# Designing a minibinder against a DUF4426 protein

Our target is a DUF4426 domain-containing protein from Gammaproteobacteria.

Target sequence: MKTAWISCLLALLLTLPLRAEQMKELGPWQVHYSAFNSSFLTPEVAKAYGLERSRYNGIVNIAVQNKQGVAQAVGISGEAKNLTGTIRNLSFQEVKEGDAIYYLAVLPYRNEDTYQFTLKIMGEGQQQTLTFQQTFYVD

Starting binder sequence: LKEFKKRFQSLLEEFKADPKKPLYVQIQGIEAIQQFVKETDDEEEIRQAYAAYEEFAKELQRLQQ

Every structure and binding outcome here is computed, and none has been measured.

## E39→D

We begin in the binder's second helix, where E39 makes no lasting contact with the target. Aspartate keeps its negative charge on a side chain one carbon shorter.

Predicted affinity stays about the same. D39 makes no lasting contact either, so there is probably little for the shortening to disturb. The starting sequence remains the current lead.

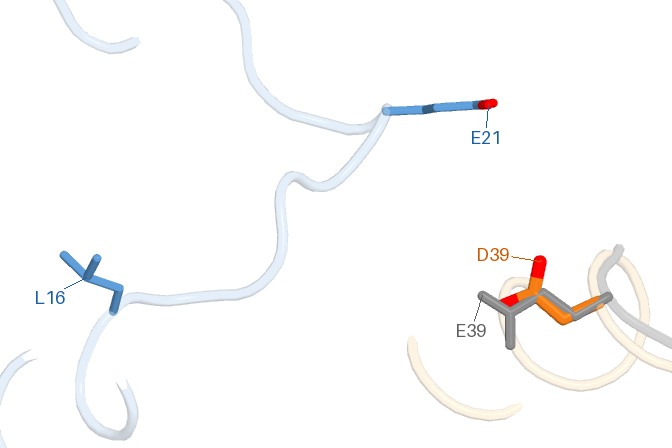
E39→D, with the old side chain in gray, the new one in orange, and target residues L16 and E21 in blue. In every panel, a dashed line is a polar contact in that particular model; only those that persist from model to model count as bonds in the text.

## F4→I

In the binder's first helix, we trade the aromatic ring of F4 for a smaller, branched hydrocarbon. The ring has no steady partner on the target.

This design scores level with the current lead, and we keep F4. Isoleucine finds no steady partner either, and the result suggests that the position tolerates both hydrophobic shapes.

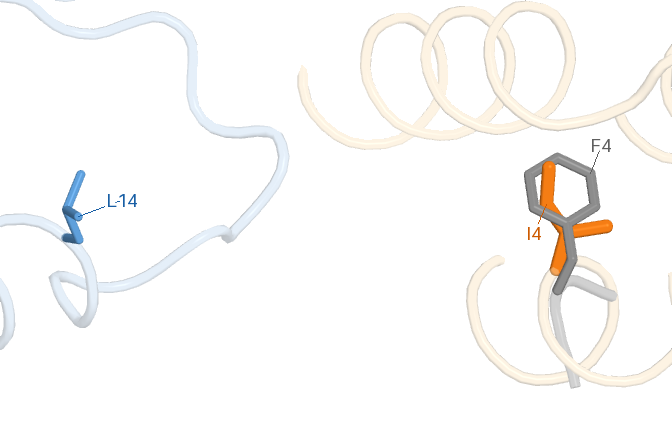
F4→I, shown with target residue L14.

## R7→K

Binder R7, on the same helix, also lacks a consistent target contact. Lysine preserves the positive charge while replacing the guanidinium group with an amine.

We see essentially no movement in predicted affinity. K7 does not engage the target consistently, which may be why the kind of positive group matters so little. R7 stays.

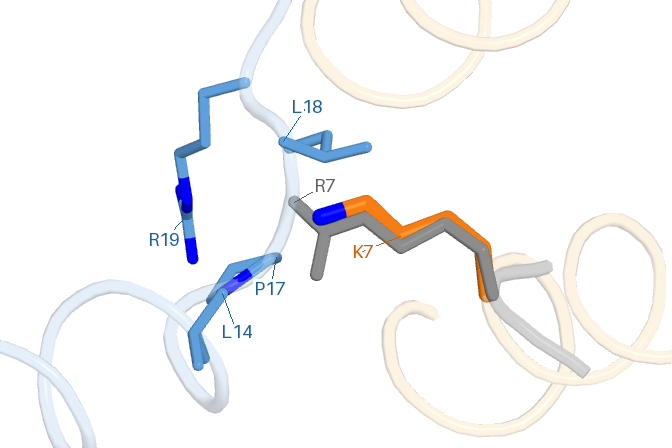
R7→K, shown with target residues L14, P17, L18 and R19.

## E3→K/R47→K

Here we reverse the charge at binder E3, in the first helix, and conserve it at R47, in the third. Neither holds a contact with the target.

The pair scores about even with the current lead and is not carried forward. Neither lysine settles against the target, so the interface appears indifferent to this combination.

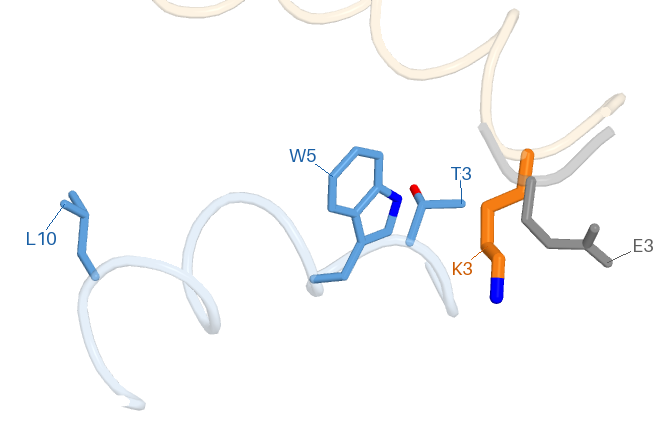
E3→K, shown with target residues T3, W5 and L10.

## K20→G/P22→A

Binder K20 lies in the loop before the second helix and only grazes target E97. P22, at the start of that helix, rests against target V45. Glycine and alanine both allow the backbone more freedom.

Predicted affinity is effectively unchanged. G20 still grazes target E97, and A22 makes a backbone hydrogen bond to it, but the proline's contact with V45 is gone and binder K21 no longer leans on E97. The gain and the losses may cancel. We stay with the current lead.

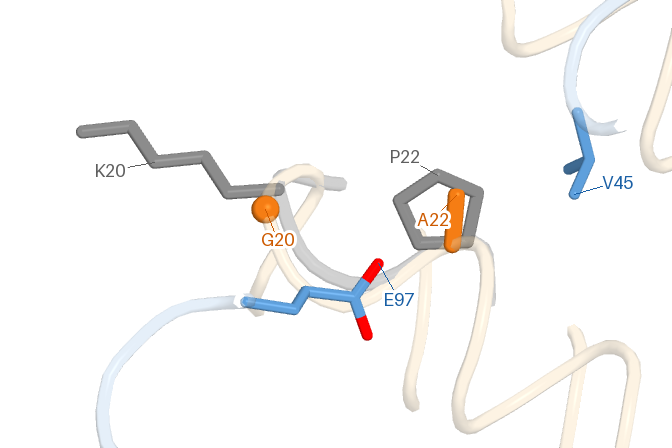
K20→G/P22→A, shown with target residues V45 and E97.

## I30→Y/Q61→L

Binder I30, midway along the second helix, sits against the rings of target F36 and F40. Binder Q61, in the third helix, touches target T42 and P43. We make the first residue larger and the second nonpolar.

Predicted affinity decreases. Y30 keeps both aromatic partners, reaches target S34 and hydrogen-bonds to the backbone of target A35, while binder Q34 loses its own bond to that backbone. L61 retains T42 but loses P43, and binder Q26 picks up target V45. The tyrosine may merely displace an existing bond while the leucine gives up useful packing, but we cannot separate their effects. Neither is kept.

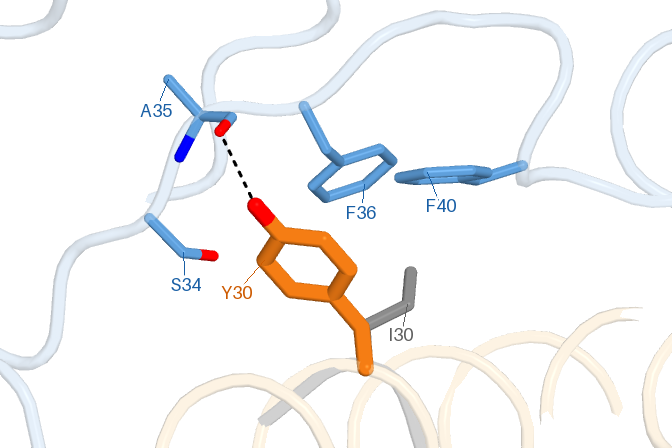
I30→Y with target residues S34, A35, F36 and F40, the old binder superimposed on the new pose.

## Y24→H

Near the start of the second helix, binder Y24 meets the target through a backbone hydrogen bond to E97. Histidine offers a smaller ring whose nitrogens can donate or accept hydrogen bonds.

This design scores above the current lead and takes its place. H24 preserves the bond to E97, and it both lies against target Y102 and hydrogen-bonds to it. Next door, binder L23 adds contacts with target V45 and L104. A plausible reading is that the smaller polar ring fits beside Y102 and lets the leucine settle further into its hydrophobic patch.

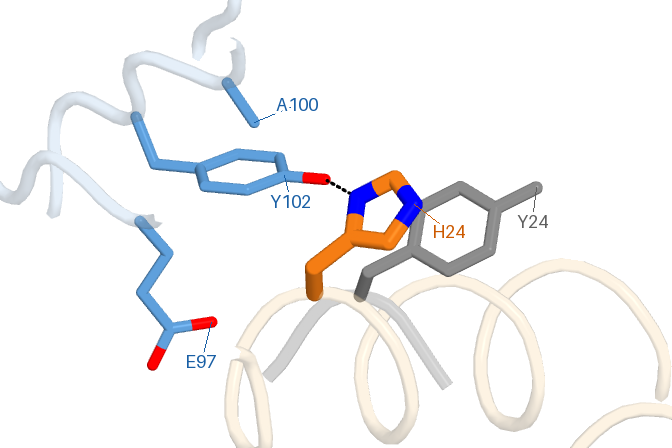
Y24→H, shown with target residues E97, A100 and Y102.

## P22→A/Q61→N

In the current lead, binder P22 rests on target V45. Binder Q61 lies along target T42, P43 and E44, hydrogen-bonding to T42 and to the E44 backbone. We remove the proline ring and shorten the amide side chain by one carbon.

The result scores below the current lead, so both changes are dropped. A22 again forms a backbone bond to target E97, and binder K21 again loses its contact there. N61 touches only T42 and makes neither hydrogen bond. Since A22 is tolerated alongside G20, the shorter reach at position 61 is the likelier cause, although this design does not isolate it.

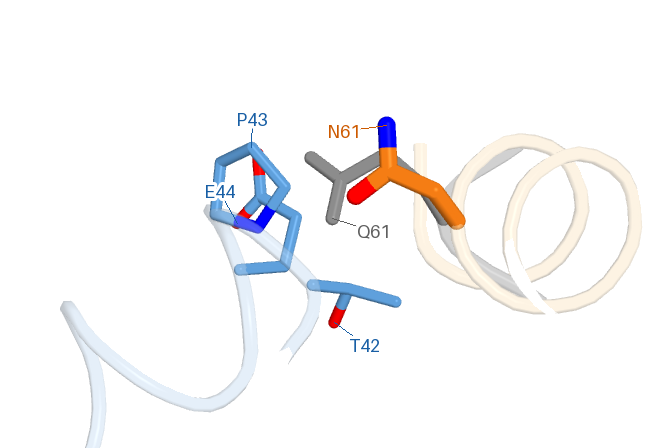
Q61→N, shown with target residues T42, P43 and E44.

## I33→L/K38→R

Both changes are conservative, and both fall in the binder's second helix. I33 has no persistent target contact, and K38 just brushes target Q22.

Predicted affinity increases, and the pair joins H24 in the current lead. L33 now meets target F40, while R38 lies against target E21 and Q22 and forms a salt bridge with E21. Hydrogen bonds also appear from binder E31 to target N61 and from binder Q34 to target Q22. Leucine branches farther from the backbone than isoleucine, and arginine reaches farther than lysine, so each may close a small gap. We cannot say which matters more.

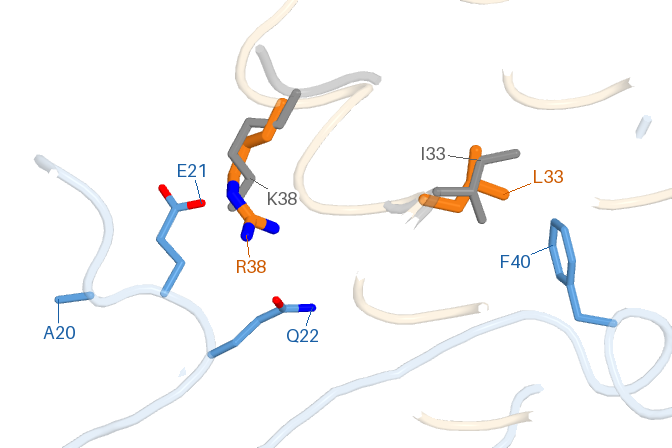
I33→L/K38→R, shown with target residues A20, E21, Q22 and F40.

## Q26→N

Binder Q26, in the second helix, hydrogen-bonds to the backbone of target F40 and T42 and presses against L41 and T42. Asparagine carries the same amide on a shorter stem.

The design scores above the current lead, and we carry N26 forward. It keeps both backbone bonds and the L41 contact, and binder L60 now rests on T42. Meanwhile, binder Q34 loses its bond to target Q22, and R38 loses target E21, salt bridge included. Perhaps the shorter amide makes the same bonds with less flexibility to give up and lets the third helix draw closer. Notice that the design advances without that salt bridge.

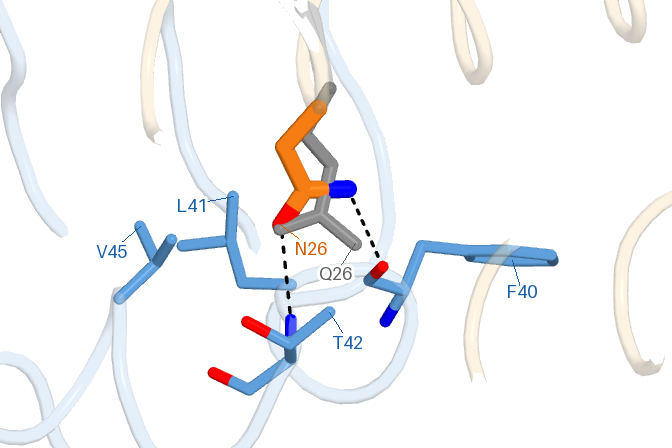
Q26→N, shown with target residues F40, L41, T42 and V45.

## N26→Q/Q64→M

We now return binder N26, with its bonds to the target backbone, to glutamine. We also put methionine at binder Q64, near the end of the third helix, where the amide hydrogen-bonds to target T42 and touches E44.

Predicted affinity decreases, and the current lead stands. Q26 keeps the backbone bonds, and both it and binder Q61 gain a bond to T42. M64 touches target E44 and V45 but has no bond to T42. Binder L60 leaves T42, and Q61 leaves target P43. We have already seen glutamine score below asparagine at position 26, so the reversal could be enough to explain this. The methionine's own effect remains uncertain.

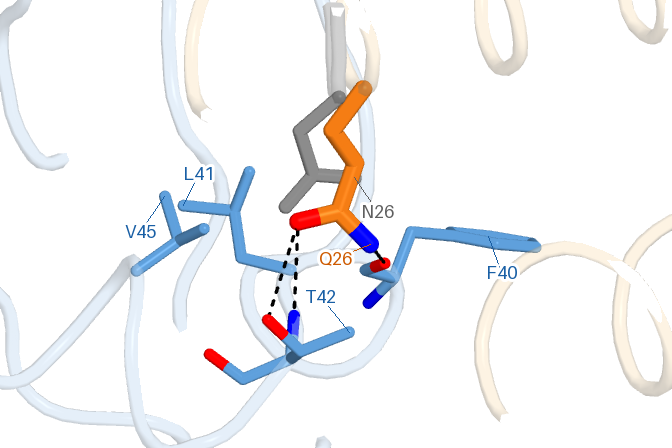
N26→Q, shown with target residues F40, L41, T42 and V45.

## E31→N

From the second helix, binder E31 sits against target S34 and hydrogen-bonds to S34 and N61, both in target strands. Asparagine is shorter and uncharged.

Predicted affinity holds roughly steady. N31 retains only the hydrogen bond to S34, which suggests that neither the charge nor the bond to N61 is essential here. With nothing clearly gained, we keep E31.

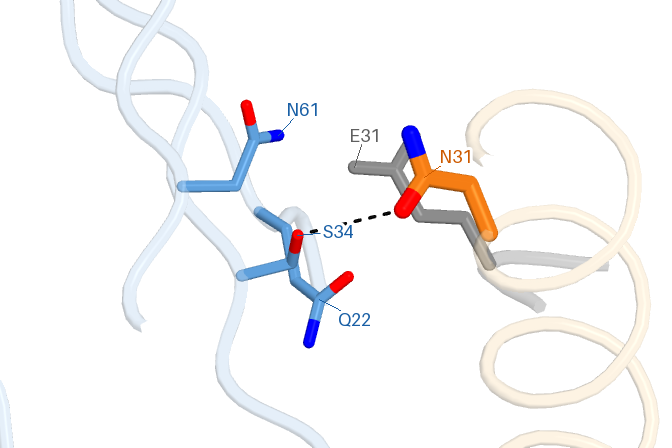
E31→N, shown with target residues Q22, S34 and N61.

## Q61→R

Binder Q61 runs along target T42, P43 and E44, at the start of a target helix, and hydrogen-bonds to the E44 backbone. Arginine brings extra length and a positive charge beside that glutamate.

This design scores far below the current lead and is set aside. The prediction cannot place the binder reliably, so we have no new contacts to read. One possibility is that the start of the helix presents backbone NH groups, which glutamine can accept a bond from and arginine's side chain cannot. A need for an acceptor of this length would also fit the leucine and asparagine designs, though each has a second change.

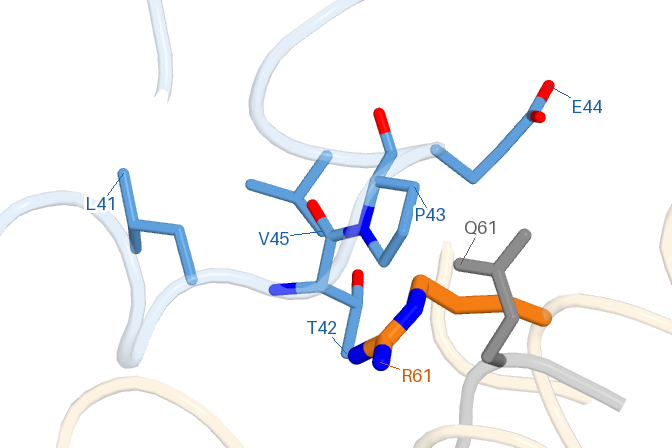
Q61→R with target residues L41, T42, P43, E44 and V45, the variant overlaid on the earlier design's pose.

## L23→A/I27→W

Binder L23 nestles among target V45, Y49, V95, Y102 and L104, with a backbone bond to E97. One helical turn along, binder I27 touches target N61 and Y102. We shrink the first side chain and enlarge the second.

Predicted affinity decreases sharply, and no dependable binding arrangement emerges. Alanine probably leaves the hydrophobic patch unfilled, and tryptophan may be too bulky beside Y102. Either or both could be responsible, and we retain L23 and I27.

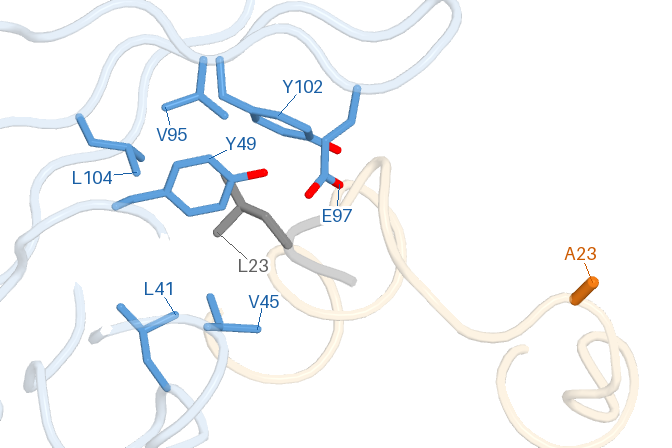
L23→A with target residues L41, V45, Y49, V95, E97, Y102 and L104, the variant overlaid on the earlier design's pose.

## N26→L/E31→D

Binder N26 bonds to the backbone of target F40 and T42, and binder E31 bonds to target S34 and N61. Leucine resembles asparagine in shape but is nonpolar, while aspartate shortens the acid.

Together they score below the current lead, and neither is adopted. L26 touches target L41, T42 and V45 without the backbone bonds, and D31 bonds only to S34. Binder H24 gains a contact with target A100 and Q61 a bond to T42, but L60 loses T42. Because N31 tolerates a similar loss of contacts, I suspect that leucine covers polar backbone groups without satisfying them. The aspartate could still contribute.

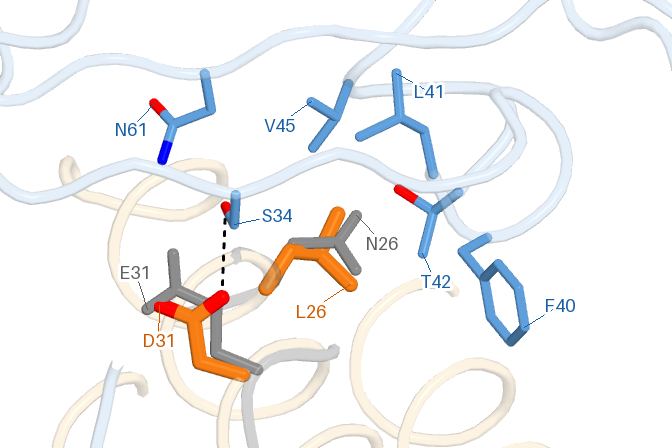
N26→L/E31→D, shown with target residues S34, F40, L41, T42, V45 and N61.

## T40→S

Binder T40 sits in the loop between the second and third helices, with no sustained target contact. Serine keeps its hydroxyl and removes a methyl group.

Predicted affinity decreases steeply, and the binder's position on the target becomes uncertain. The contacts do not explain this. Threonine might help hold the turn between the helices, but that is conjecture. T40 stays.

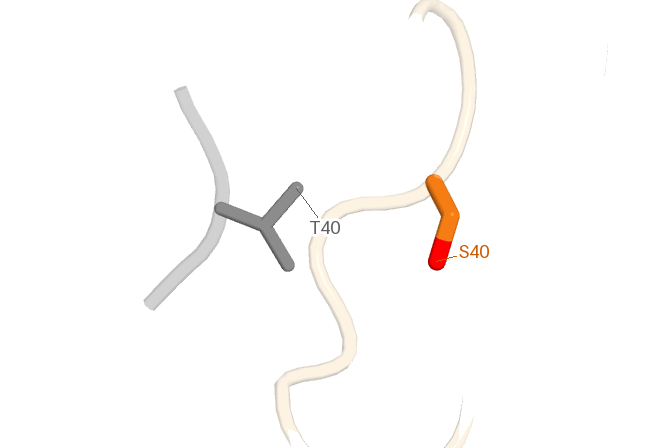
T40→S, with the variant overlaid on the earlier design's pose and no target residue near enough to draw.

## L33→Q

Binder L33, in the second helix, leans on the ring of target F40. Glutamine puts a polar amide in place of its hydrocarbon tip.

The design scores far below the current lead, with no trustworthy model of the complex, so we keep L33. An amide is probably costly to bury beside that ring. The earlier designs dock with isoleucine here even though it lacks a steady target contact, so the added polarity may matter more than the loss of one contact.

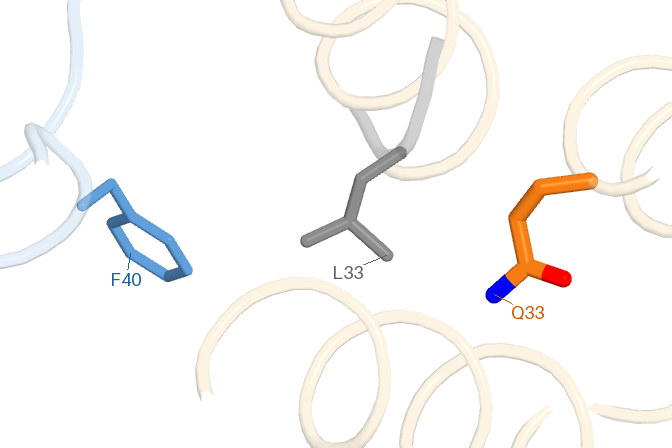
L33→Q with target residue F40, the variant overlaid on the earlier design's pose.

## Y24→H/Q26→N/I33→L/K38→R

The best design of the series combines these four changes. It scores far above the starting binder, and its interface is predicted with confidence.

Final binder sequence: LKEFKKRFQSLLEEFKADPKKPLHVNIQGIEALQQFVRETDDEEEIRQAYAAYEEFAKELQRLQQ

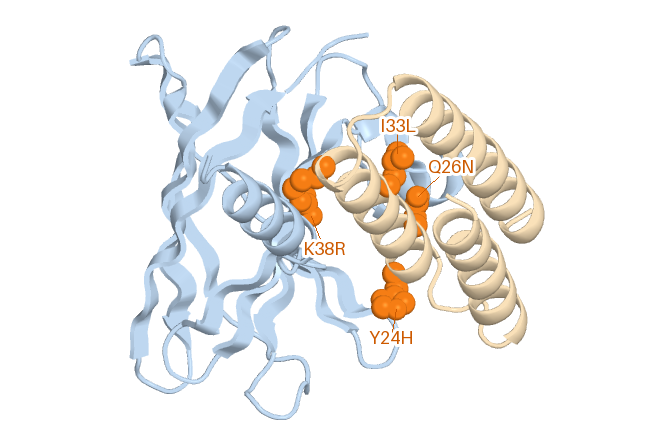
The whole final complex, with the target in pale blue, the binder in pale orange, and the side chains that differ from the start as orange spheres.

So what does this target want from a binder? The predictions favor a hydrophobic face along the second helix. Binder L23 fills the patch around target V45, Y49, V95, Y102 and L104, with I27 alongside on Y102. Binder I30 covers target F36 and F40, and L33 joins the third helix's Y50 and Y53 around F40.

Around that face, they favor polar side chains of particular sizes: histidine at binder position 24 beside target Y102, a short amide at 26 for the backbone of target F40 and T42, and the longer glutamine at 61 along target T42 to E44, flanked by binder L60 and Q64. Arginine at 38 is favored as part of a pair with L33, while position 31 accepts either glutamate or asparagine opposite target S34.

The predictions argue most clearly against arginine at binder position 61, glutamine at 33 and serine at 40, even though that loop residue lies away from the interface. Paired changes also caution against shrinking 23, placing bulky aromatics at 27 or 30, making 26 nonpolar, and shortening or removing the amide at 61. The changes tried in the first helix and at positions 39 and 47 leave predicted affinity about where it is.